The site on this bacterial HTH lysR-type domain-containing protein poses a mixed chemical problem. Exposed aromatic and aliphatic side chains lie among serines and arginines on its helices, while a neighboring glycine-rich loop offers mostly backbone. A minibinder, here of 70 residues, has to face greasy, polar and charged surfaces at once.

Target sequence: MNPHARKIVRIGIPIGDHYAMGPGKADLLEAIAETGSISAAGRALGMSYRRAWLLVDEMNKCFREPLVQARLGGAKGGGAQVTELGMEALKRYRALQAQAWDAVRHALKEYGRLLAPADEFTPRRAEPLD

Starting binder: GGMTPEEALEFAVNDHAQEALEKMEKHGISADQAVAKIAAELSKEQGLPPGVELEDFKKALRKKLEELLA

Backbone model:
Amino acid sequence: MNPHARKIVRIGIPIGDHYAMGPGKADLLEAIAETGSISAAGRALGMSYRRAWLLVDEMNKCFREPLVQARLGGAKGGGAQVTELGMEALKRYRALQAQAWDAVRHALKEYGRLLAPADEFTPRRAEPLD
Amino acid sequence: GGMTPEEALEFAVNDHAQEALEKMEKHGISADQAVAKIAAELSKEQGLPPGVELEDFKKALRKKLEELLA
Repeated sequence: MNPHARKIVRIGIPIGDHYAMGPGKADLLEAIAETGSISAAGRALGMSYRRAWLLVDEMNKCFREPLVQARLGGAKGGGAQVTELGMEALKRYRALQAQAWDAVRHALKEYGRLLAPADEFTPRRAEPLD
Repeated sequence: GGMTPEEALEFAVNDHAQEALEKMEKHGISADQAVAKIAAELSKEQGLPPGVELEDFKKALRKKLEELLA
């Protein structure tokens, strides 16, 4: 997927009073798949274990089946793994981001004409735009 | 929905067991020292799941390491 799409396209998938999926949850799910633990994934993303755990717990409530489950540990003591549904949810979310980016990228370029030239912009207090 | 405190404790212990084993090997420290380091990091970050007490986590992680090292 295009890296610009991930940075700019920040879509939340609502269910009731929750967001079942969003950019932060997608990033966390991907990091769990890569690292094999919620703790390592949270550290890679700069979030506390409690916050990462709460995001996983919320995702697992929002979907028909868990997206993340305990890994049976054997000699290595366990960890976490992304389920088949978790991998599918991640894949479809990234595809949604890419599709949305393709739909808006030309309009975003035109919108950019309203902005100061990048070489004249000096952020004093950078705040998340996403 | 969601995990009970007991399930959250078990998940947290299992999720940190590999890190504890890696700390022991990498730094040449005991299981007690590795558990203490992980617990200190979690406490500093306010990082334990809701309903999981730090001392219960330390005891359960220590017990998990004994099982893995046996």

All structures and binding effects described here are computed predictions, and nothing has been measured. Each variant is built on the current lead, the best design so far, and compared with it.

## Variant 1: H16Y, Q18R, E19D

These substitutions lie in binder helix 1. His16 rests on target Ser39 and Tyr49, Gln18 grazes target Lys76 and Gly78, and Glu19 hydrogen-bonds to target Ser39 and forms a salt bridge with Arg43.

The variant far outperforms the start in silico and becomes the current lead. Tyr16 keeps the same partners and Asp19 retains the salt bridge, while Arg18 lies along target Gly77 to Gly79 despite the like charge of nearby Arg71. Binder Asn14 and Asp15 gain hydrogen bonds. Better coverage of the loop may contribute, but no single substitution can be credited.

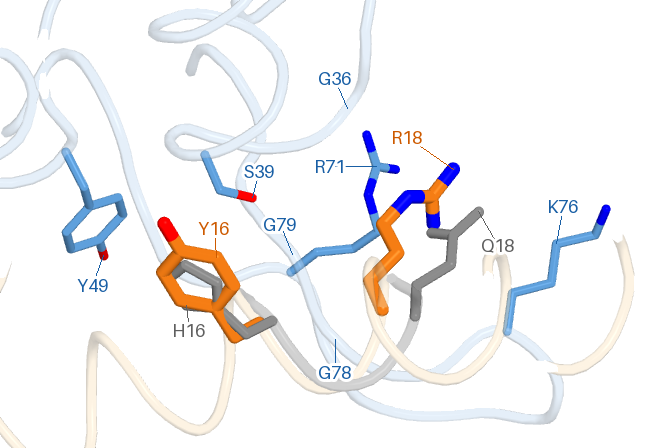
Q18R and H16Y, with old side chains in gray, new ones in orange, and target residues including Ser39, Tyr49, Arg71 and Gly78 in blue. Each close-up shows one of several predicted models, with close polar atoms joined by dashes; the text counts only contacts that most of the models share.

## Variant 2: F11N

Phe11, in binder helix 1, sits against target Ile38, Trp53 and Ala70. With asparagine there, the design ranks far lower and is dropped. Asn11 only brushes target Tyr49 and Ala70, and binder Asn14 loses its hydrogen bonds to target Gly79. A small amide probably cannot cover this hydrophobic patch as the ring does.

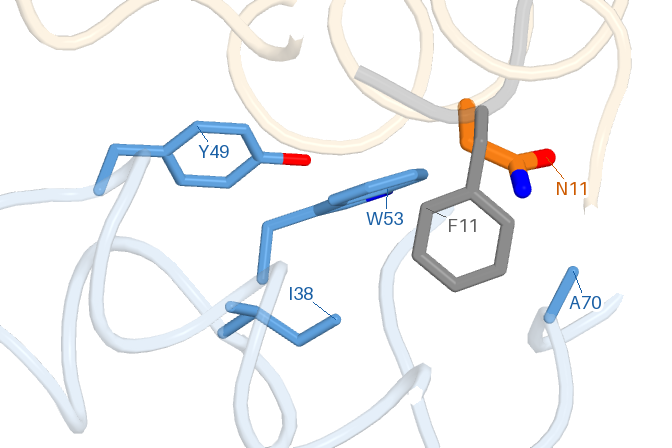
F11N with target Ile38, Tyr49, Trp53 and Ala70.

## Variant 3: K23L

Leucine replaces Lys23, a binder helix 1 residue with no lasting target contact. The ranking is essentially unchanged, so the current lead stays. Leu23 does not engage the target either, which likely explains why removing the charge matters so little.

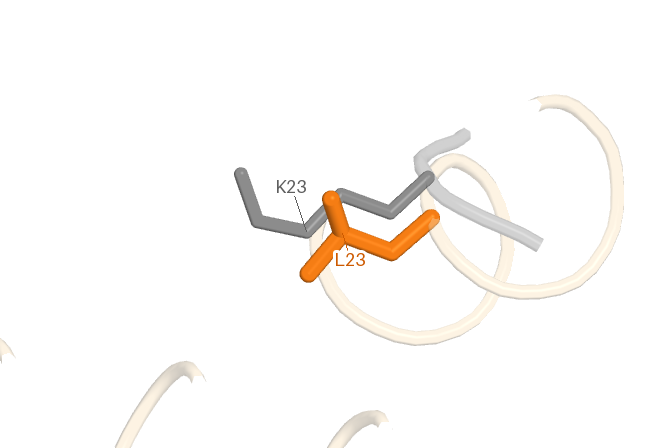
K23L, with no target residue close enough to be drawn.

## Variant 4: F11W, D15G, P49K

Binder Phe11 contacts target Ile38, Trp53 and Ala70. A helical turn later, Asp15 hydrogen-bonds to the backbone of target Ile38 and Ser39 and to the Ser39 side chain. Pro49, in a binder loop, leans on target Tyr49 and Trp53.

The combination is computed to be strongly unfavorable and is discarded. No reliable binding pose emerges, so new contacts cannot be described. Glycine necessarily removes the hydrogen-bonding carboxylate, but any of the substitutions could be responsible.

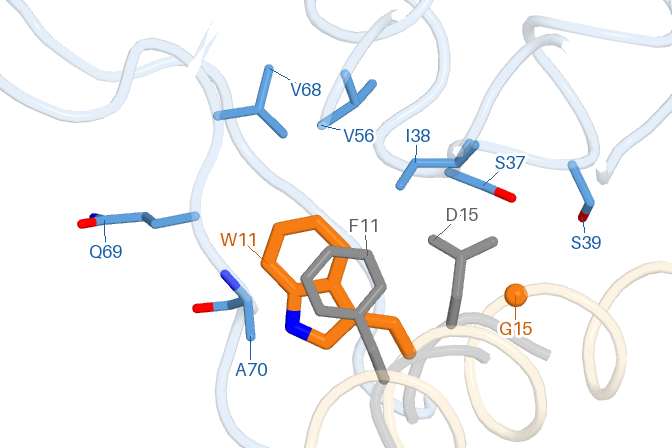
F11W and D15G with target residues including Ser37, Ile38, Ser39 and Ala70.

## Variant 5: M3Q, K23L, Q46D

Met3, near the binder's N-terminus, touches target Trp53. Binder Lys23 has no stable partner, and Gln46, in the loop after helix 2, only skims target Arg50.

This variant ranks higher, and all three substitutions are carried forward. Gln3 stays against target Trp53 and adds a hydrogen bond to it, while Asp46 makes a salt bridge and a backbone hydrogen bond with target Arg50. Since K23L alone is neutral, the gain plausibly comes from one or both of these new polar pairings.

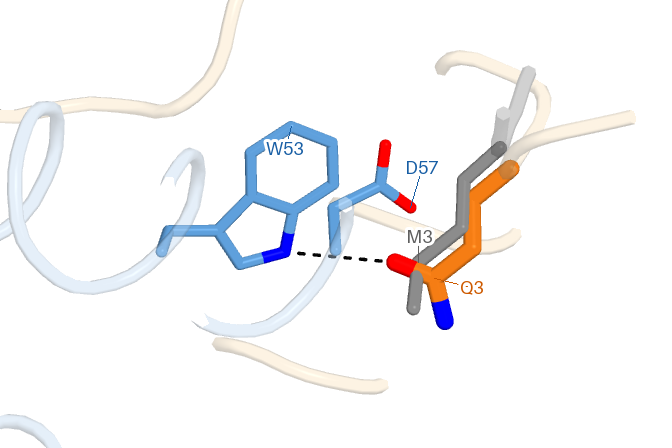
M3Q with target Trp53 and Asp57.

## Variant 6: G2Q, N14H, D15F

In the binder's N-terminal tail, Gly2 lightly touches target Asp57 and Lys61. In helix 1, Asn14 hydrogen-bonds to the backbone of target Arg71 and Gly79, and Asp15 to that of target Ile38 and Ser39.

The design underperforms heavily in silico and is set aside. Its placement on the target is too uncertain to interpret. Phenylalanine cannot supply the hydrogen bonds of aspartate, a plausible cause that is not separable from the other changes.

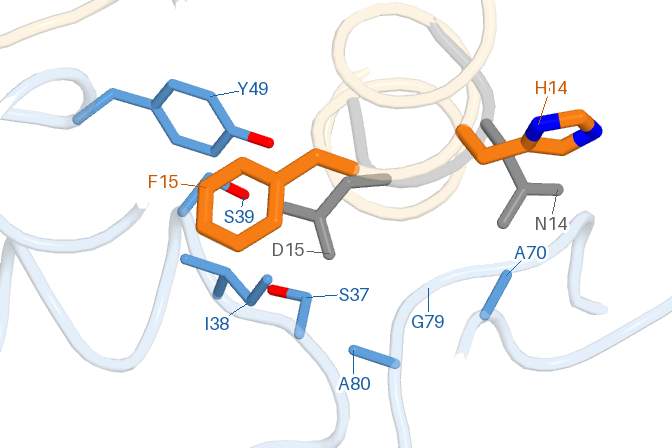
D15F and N14H laid onto the earlier design's pose, with target residues including Ile38, Ser39 and Gly79.

## Variant 7: N14D, E41Y, L68T

Binder Asn14 bonds to the target backbone at Arg71 and Gly79. Glu41, in helix 2, just reaches target Arg43, and Leu68, in helix 3, rests on target Gly77.

The result ranks far below the current lead, which is retained. Asp14 makes backbone-to-backbone bonds with target Gly78 and Gly79, but the side-chain bonds are gone. Tyr41 lies against target Arg43, and Thr68 against target Ala75. Aspartate cannot donate hydrogen bonds to backbone carbonyls as asparagine can, which may explain part of the loss.

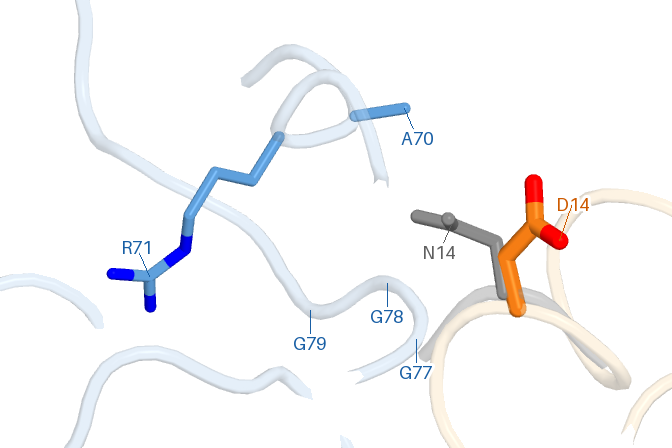
N14D with target Ala70, Arg71 and Gly77 to Gly79.

## Variant 8: Y16H, R18E, K44E

Binder Tyr16 contacts target Ser39 and Tyr49. Arg18 stretches across target Gly36, Lys76, Gly78 and Gly79, bonding to the Gly78 backbone, while Lys44 in binder helix 2 has no regular target partner.

These substitutions are computed to be unfavorable and are not kept. His16 has the same neighbors as tyrosine and Glu44 remains unengaged, but Glu18 retains only target Lys76. Arginine's reach along the backbone may be worth more than relieving its repulsion with target Arg71, although R18E is not tested alone.

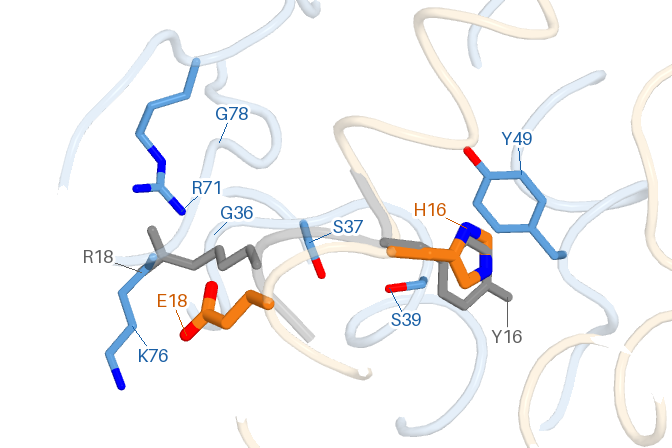
R18E and Y16H with target residues including Ser39, Tyr49, Arg71 and Lys76.

## Variant 9: G1M

The binder's first residue, Gly1, makes only glancing contact with target Lys61. Methionine outperforms it in silico and joins the current lead. Met1 lies across target Trp53, Val56 and Asp57, while binder Gln3 gives up its contacts with Trp53. The flexible nonpolar side chain probably helps by covering helix surface that glycine cannot reach.

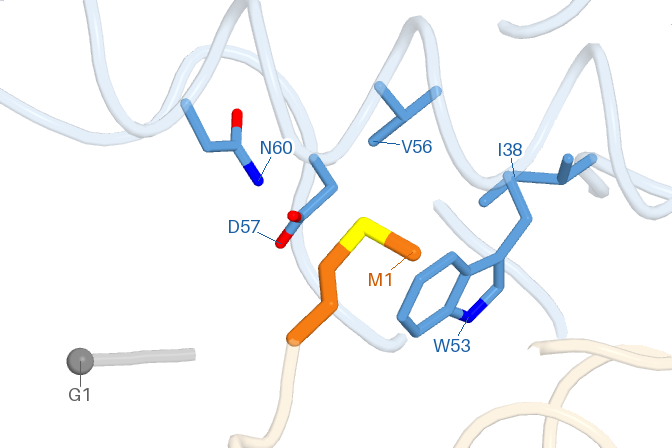
G1M, with the old binder laid onto the new pose, beside target residues including Trp53, Val56 and Asp57.

## Variant 10: F11N

In the current lead, binder Phe11 nestles against target Ile38 and Ala70. Asparagine again ranks far lower and is rejected. It scarcely reaches target Tyr49 and Ala70, and binder Met1 slips off target Trp53 and Asp57. The same outcome in two backgrounds suggests that this position needs nonpolar bulk.

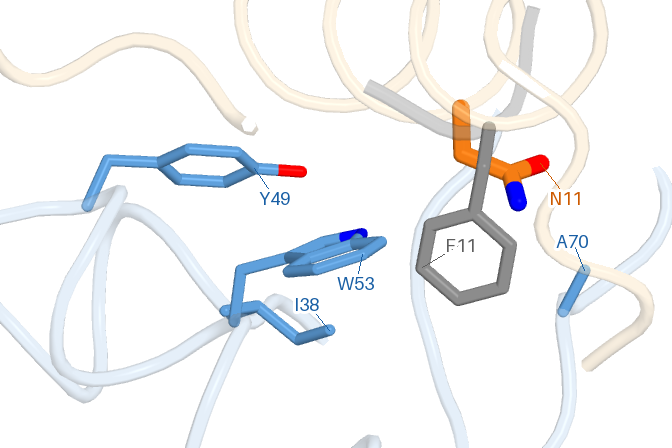
F11N beside target Ile38, Tyr49, Trp53 and Ala70.

## Variant 11: A12N, E45K, P49Q

All three original binder residues meet target Tyr49. Ala12 in helix 1 sits against it, Glu45 in helix 2 bonds to its backbone and touches target Ser48, and Pro49 spans it and target Trp53.

The variant underperforms by a wide margin in silico, leaving the current lead in place. Asn12 gains a hydrogen bond to target Tyr49, but Lys45 loses the backbone bond and Gln49 keeps only target Trp53. Binder Gly47 also loses its backbone bond to target Arg50, so a disturbed binder loop may outweigh the new interaction.

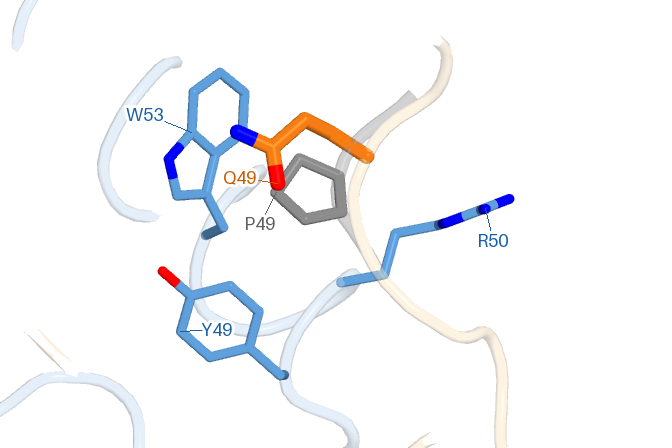
Binder P49Q with target Tyr49, Arg50 and Trp53.

## Variant 12: L21Y

Leu21, in binder helix 1, leans on target Lys76. Tyrosine is computed to be about neutral and is not adopted. It touches the same lysine, so the larger ring apparently adds little here.

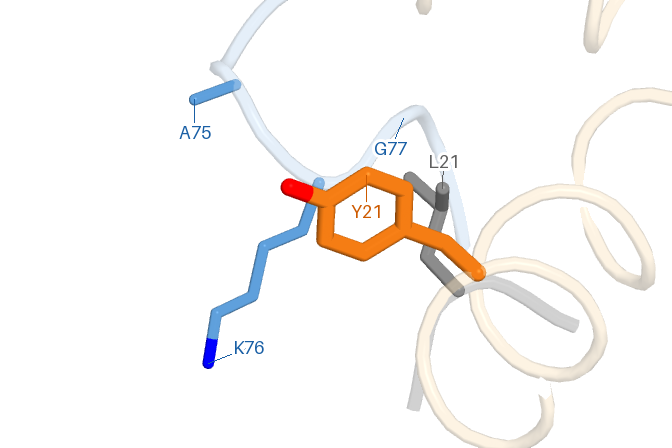
L21Y with target Ala75, Lys76 and Gly77.

## Variant 13: E7N, L21Y, P50D

In binder helix 1, Glu7 has no persistent target contact and Leu21 meets target Lys76. The binder's loop residue Pro50 covers target Trp53 and Leu54.

This combination ranks lower and is dropped. Neither Asn7 nor Tyr21 holds a target contact. Asp50 trades the nonpolar contacts for a salt bridge with target Arg50, and binder Met1 leaves its patch. With L21Y neutral alone, lost hydrophobic cover from P50D is a reasonable but unproven explanation.

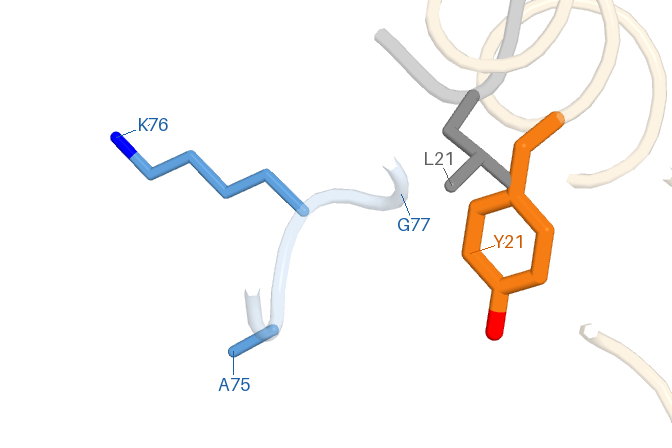
L21Y shown with target Ala75, Lys76 and Gly77.

## Variant 14: P49F

Phenylalanine replaces binder Pro49, which lies against target Tyr49 and Trp53. The substitution is computed to be unfavorable, and proline stays. Phe49 touches both aromatic residues, yet binder Ala8 leaves target Trp53, Leu42 leaves target Tyr49, and Gly47 loses its backbone bond to target Arg50. Proline's compact, rigid ring probably lets these neighbors settle into place.

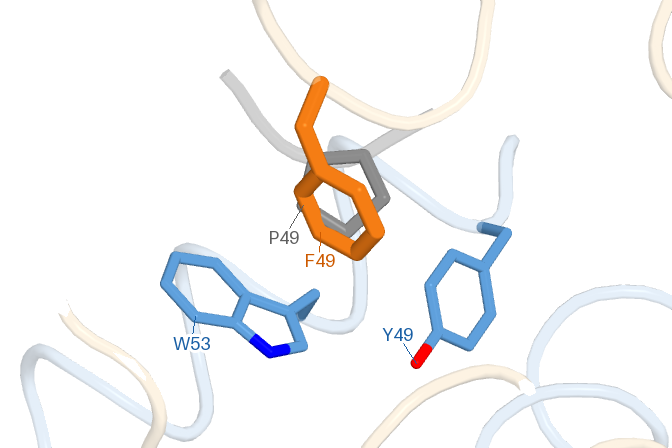
Binder P49F with target Tyr49 and Trp53.

## Variant 15: D15N, L21I, G47A

Binder Asp15 hydrogen-bonds to target Ile38 and Ser39, Leu21 touches target Lys76, and the loop residue Gly47 pairs its backbone with that of target Arg50.

The design ranks far lower and is not carried forward. Asn15 and Ala47 preserve those hydrogen bonds, while Ile21 only grazes the target loop and binder Glu41 loses a salt bridge to target Arg43. The contacts do not readily explain so large a drop. One possibility is that the backbone amides at the start of the target helix prefer a charged partner at binder position 15.

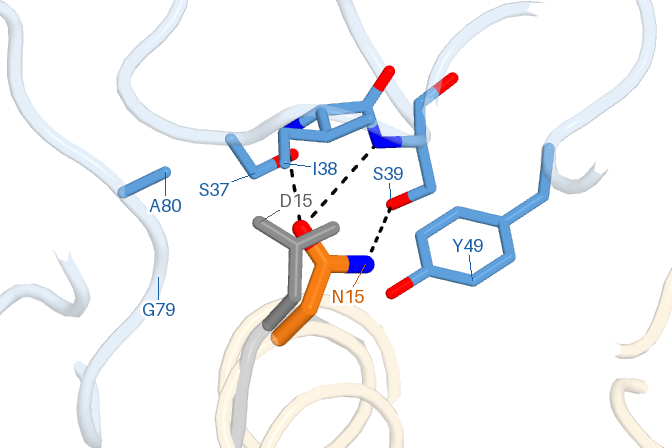
D15N with target residues including Ser37, Ile38, Ser39 and Tyr49.

## Variant 16: P49W

Here tryptophan takes the place of binder Pro49 beside target Tyr49 and Trp53. It underperforms severely in silico, and the current lead stands. Trp49 contacts only target Tyr49, and binder Ala8, Leu42 and Gly47 lose the same interactions as with phenylalanine. The still larger ring likely fits the space even less well.

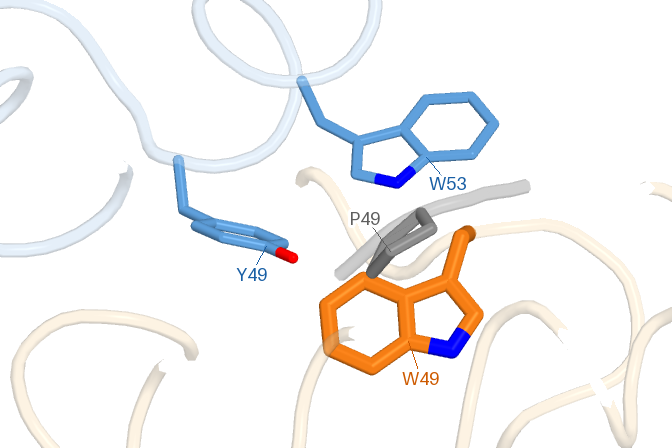
Binder P49W with target Tyr49 and Trp53.

## Variant 17: D19E, E45H, P49H

Binder Asp19 touches target Ser39 and pairs with Arg43. Glu45 meets target Ser48 and the Tyr49 backbone, and Pro49 rests on target Tyr49 and Trp53.

Together the substitutions are computed to be strongly unfavorable, and none is kept. Glu19 maintains the salt bridge and bonds to target Ser39, but His45 loses the backbone bond and His49 touches only target Trp53. The resemblance to variant 11 points toward binder positions 45 and 49, without separating them.

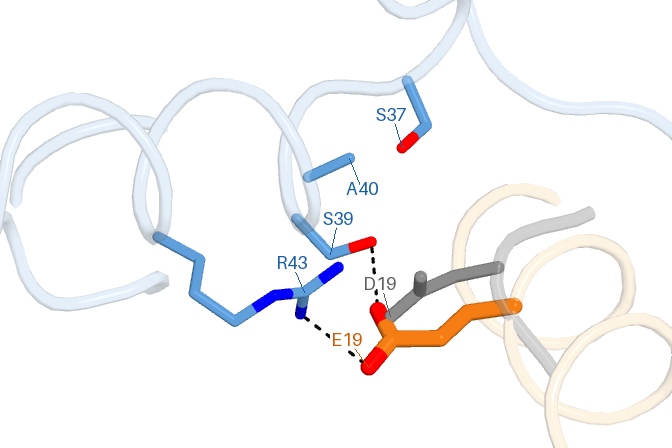
D19E with target Ser37, Ser39, Ala40 and Arg43.

## What the predictions favor

The best design overall is variant 9, which carries G1M, M3Q, H16Y, Q18R, E19D, K23L and Q46D. It ranks far higher than the start, and its interface is predicted with confidence.

Final binder: MGQTPEEALEFAVNDYARDALELMEKHGISADQAVAKIAAELSKEDGLPPGVELEDFKKALRKKLEELLA

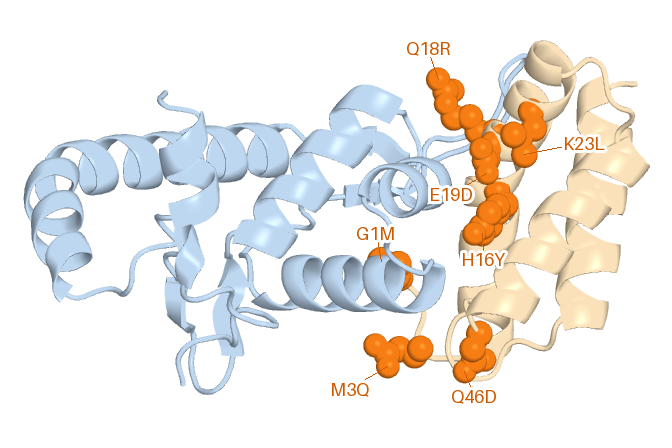
The whole final complex, with the target in pale blue, the binder in pale orange, and side chains that differ from the start as orange spheres.

On binder helix 1, the predictions favor a hydrophobic ring, Phe11, against target Ile38 and Ala70, followed by side chains that complement exposed target backbone. These are the Asn14 amide at Arg71 and Gly79, the Asp15 carboxylate at Ile38 and Ser39, and the long Arg18 along the glycines. Binder Tyr16 against target Tyr49, and acids at positions 19, 45 and 46 facing target Arg43, the Tyr49 backbone and Arg50 respectively, complete the pattern. Apart from Phe11, these preferences are inferred from combined substitutions.

Around target Trp53, the modelled interface favors nonpolar cover from a flexible Met1 and the compact Pro49 and Pro50. Binder positions 21 and 23 appear indifferent to the single changes tried. The clearest things to avoid are a small polar residue at binder position 11 and a bulky aromatic at 49. Every variant that replaces Asn14, Asp15 or Glu45 also ranks far lower, so the predictions argue for keeping their hydrogen bonds to the target backbone and the side chains that make them.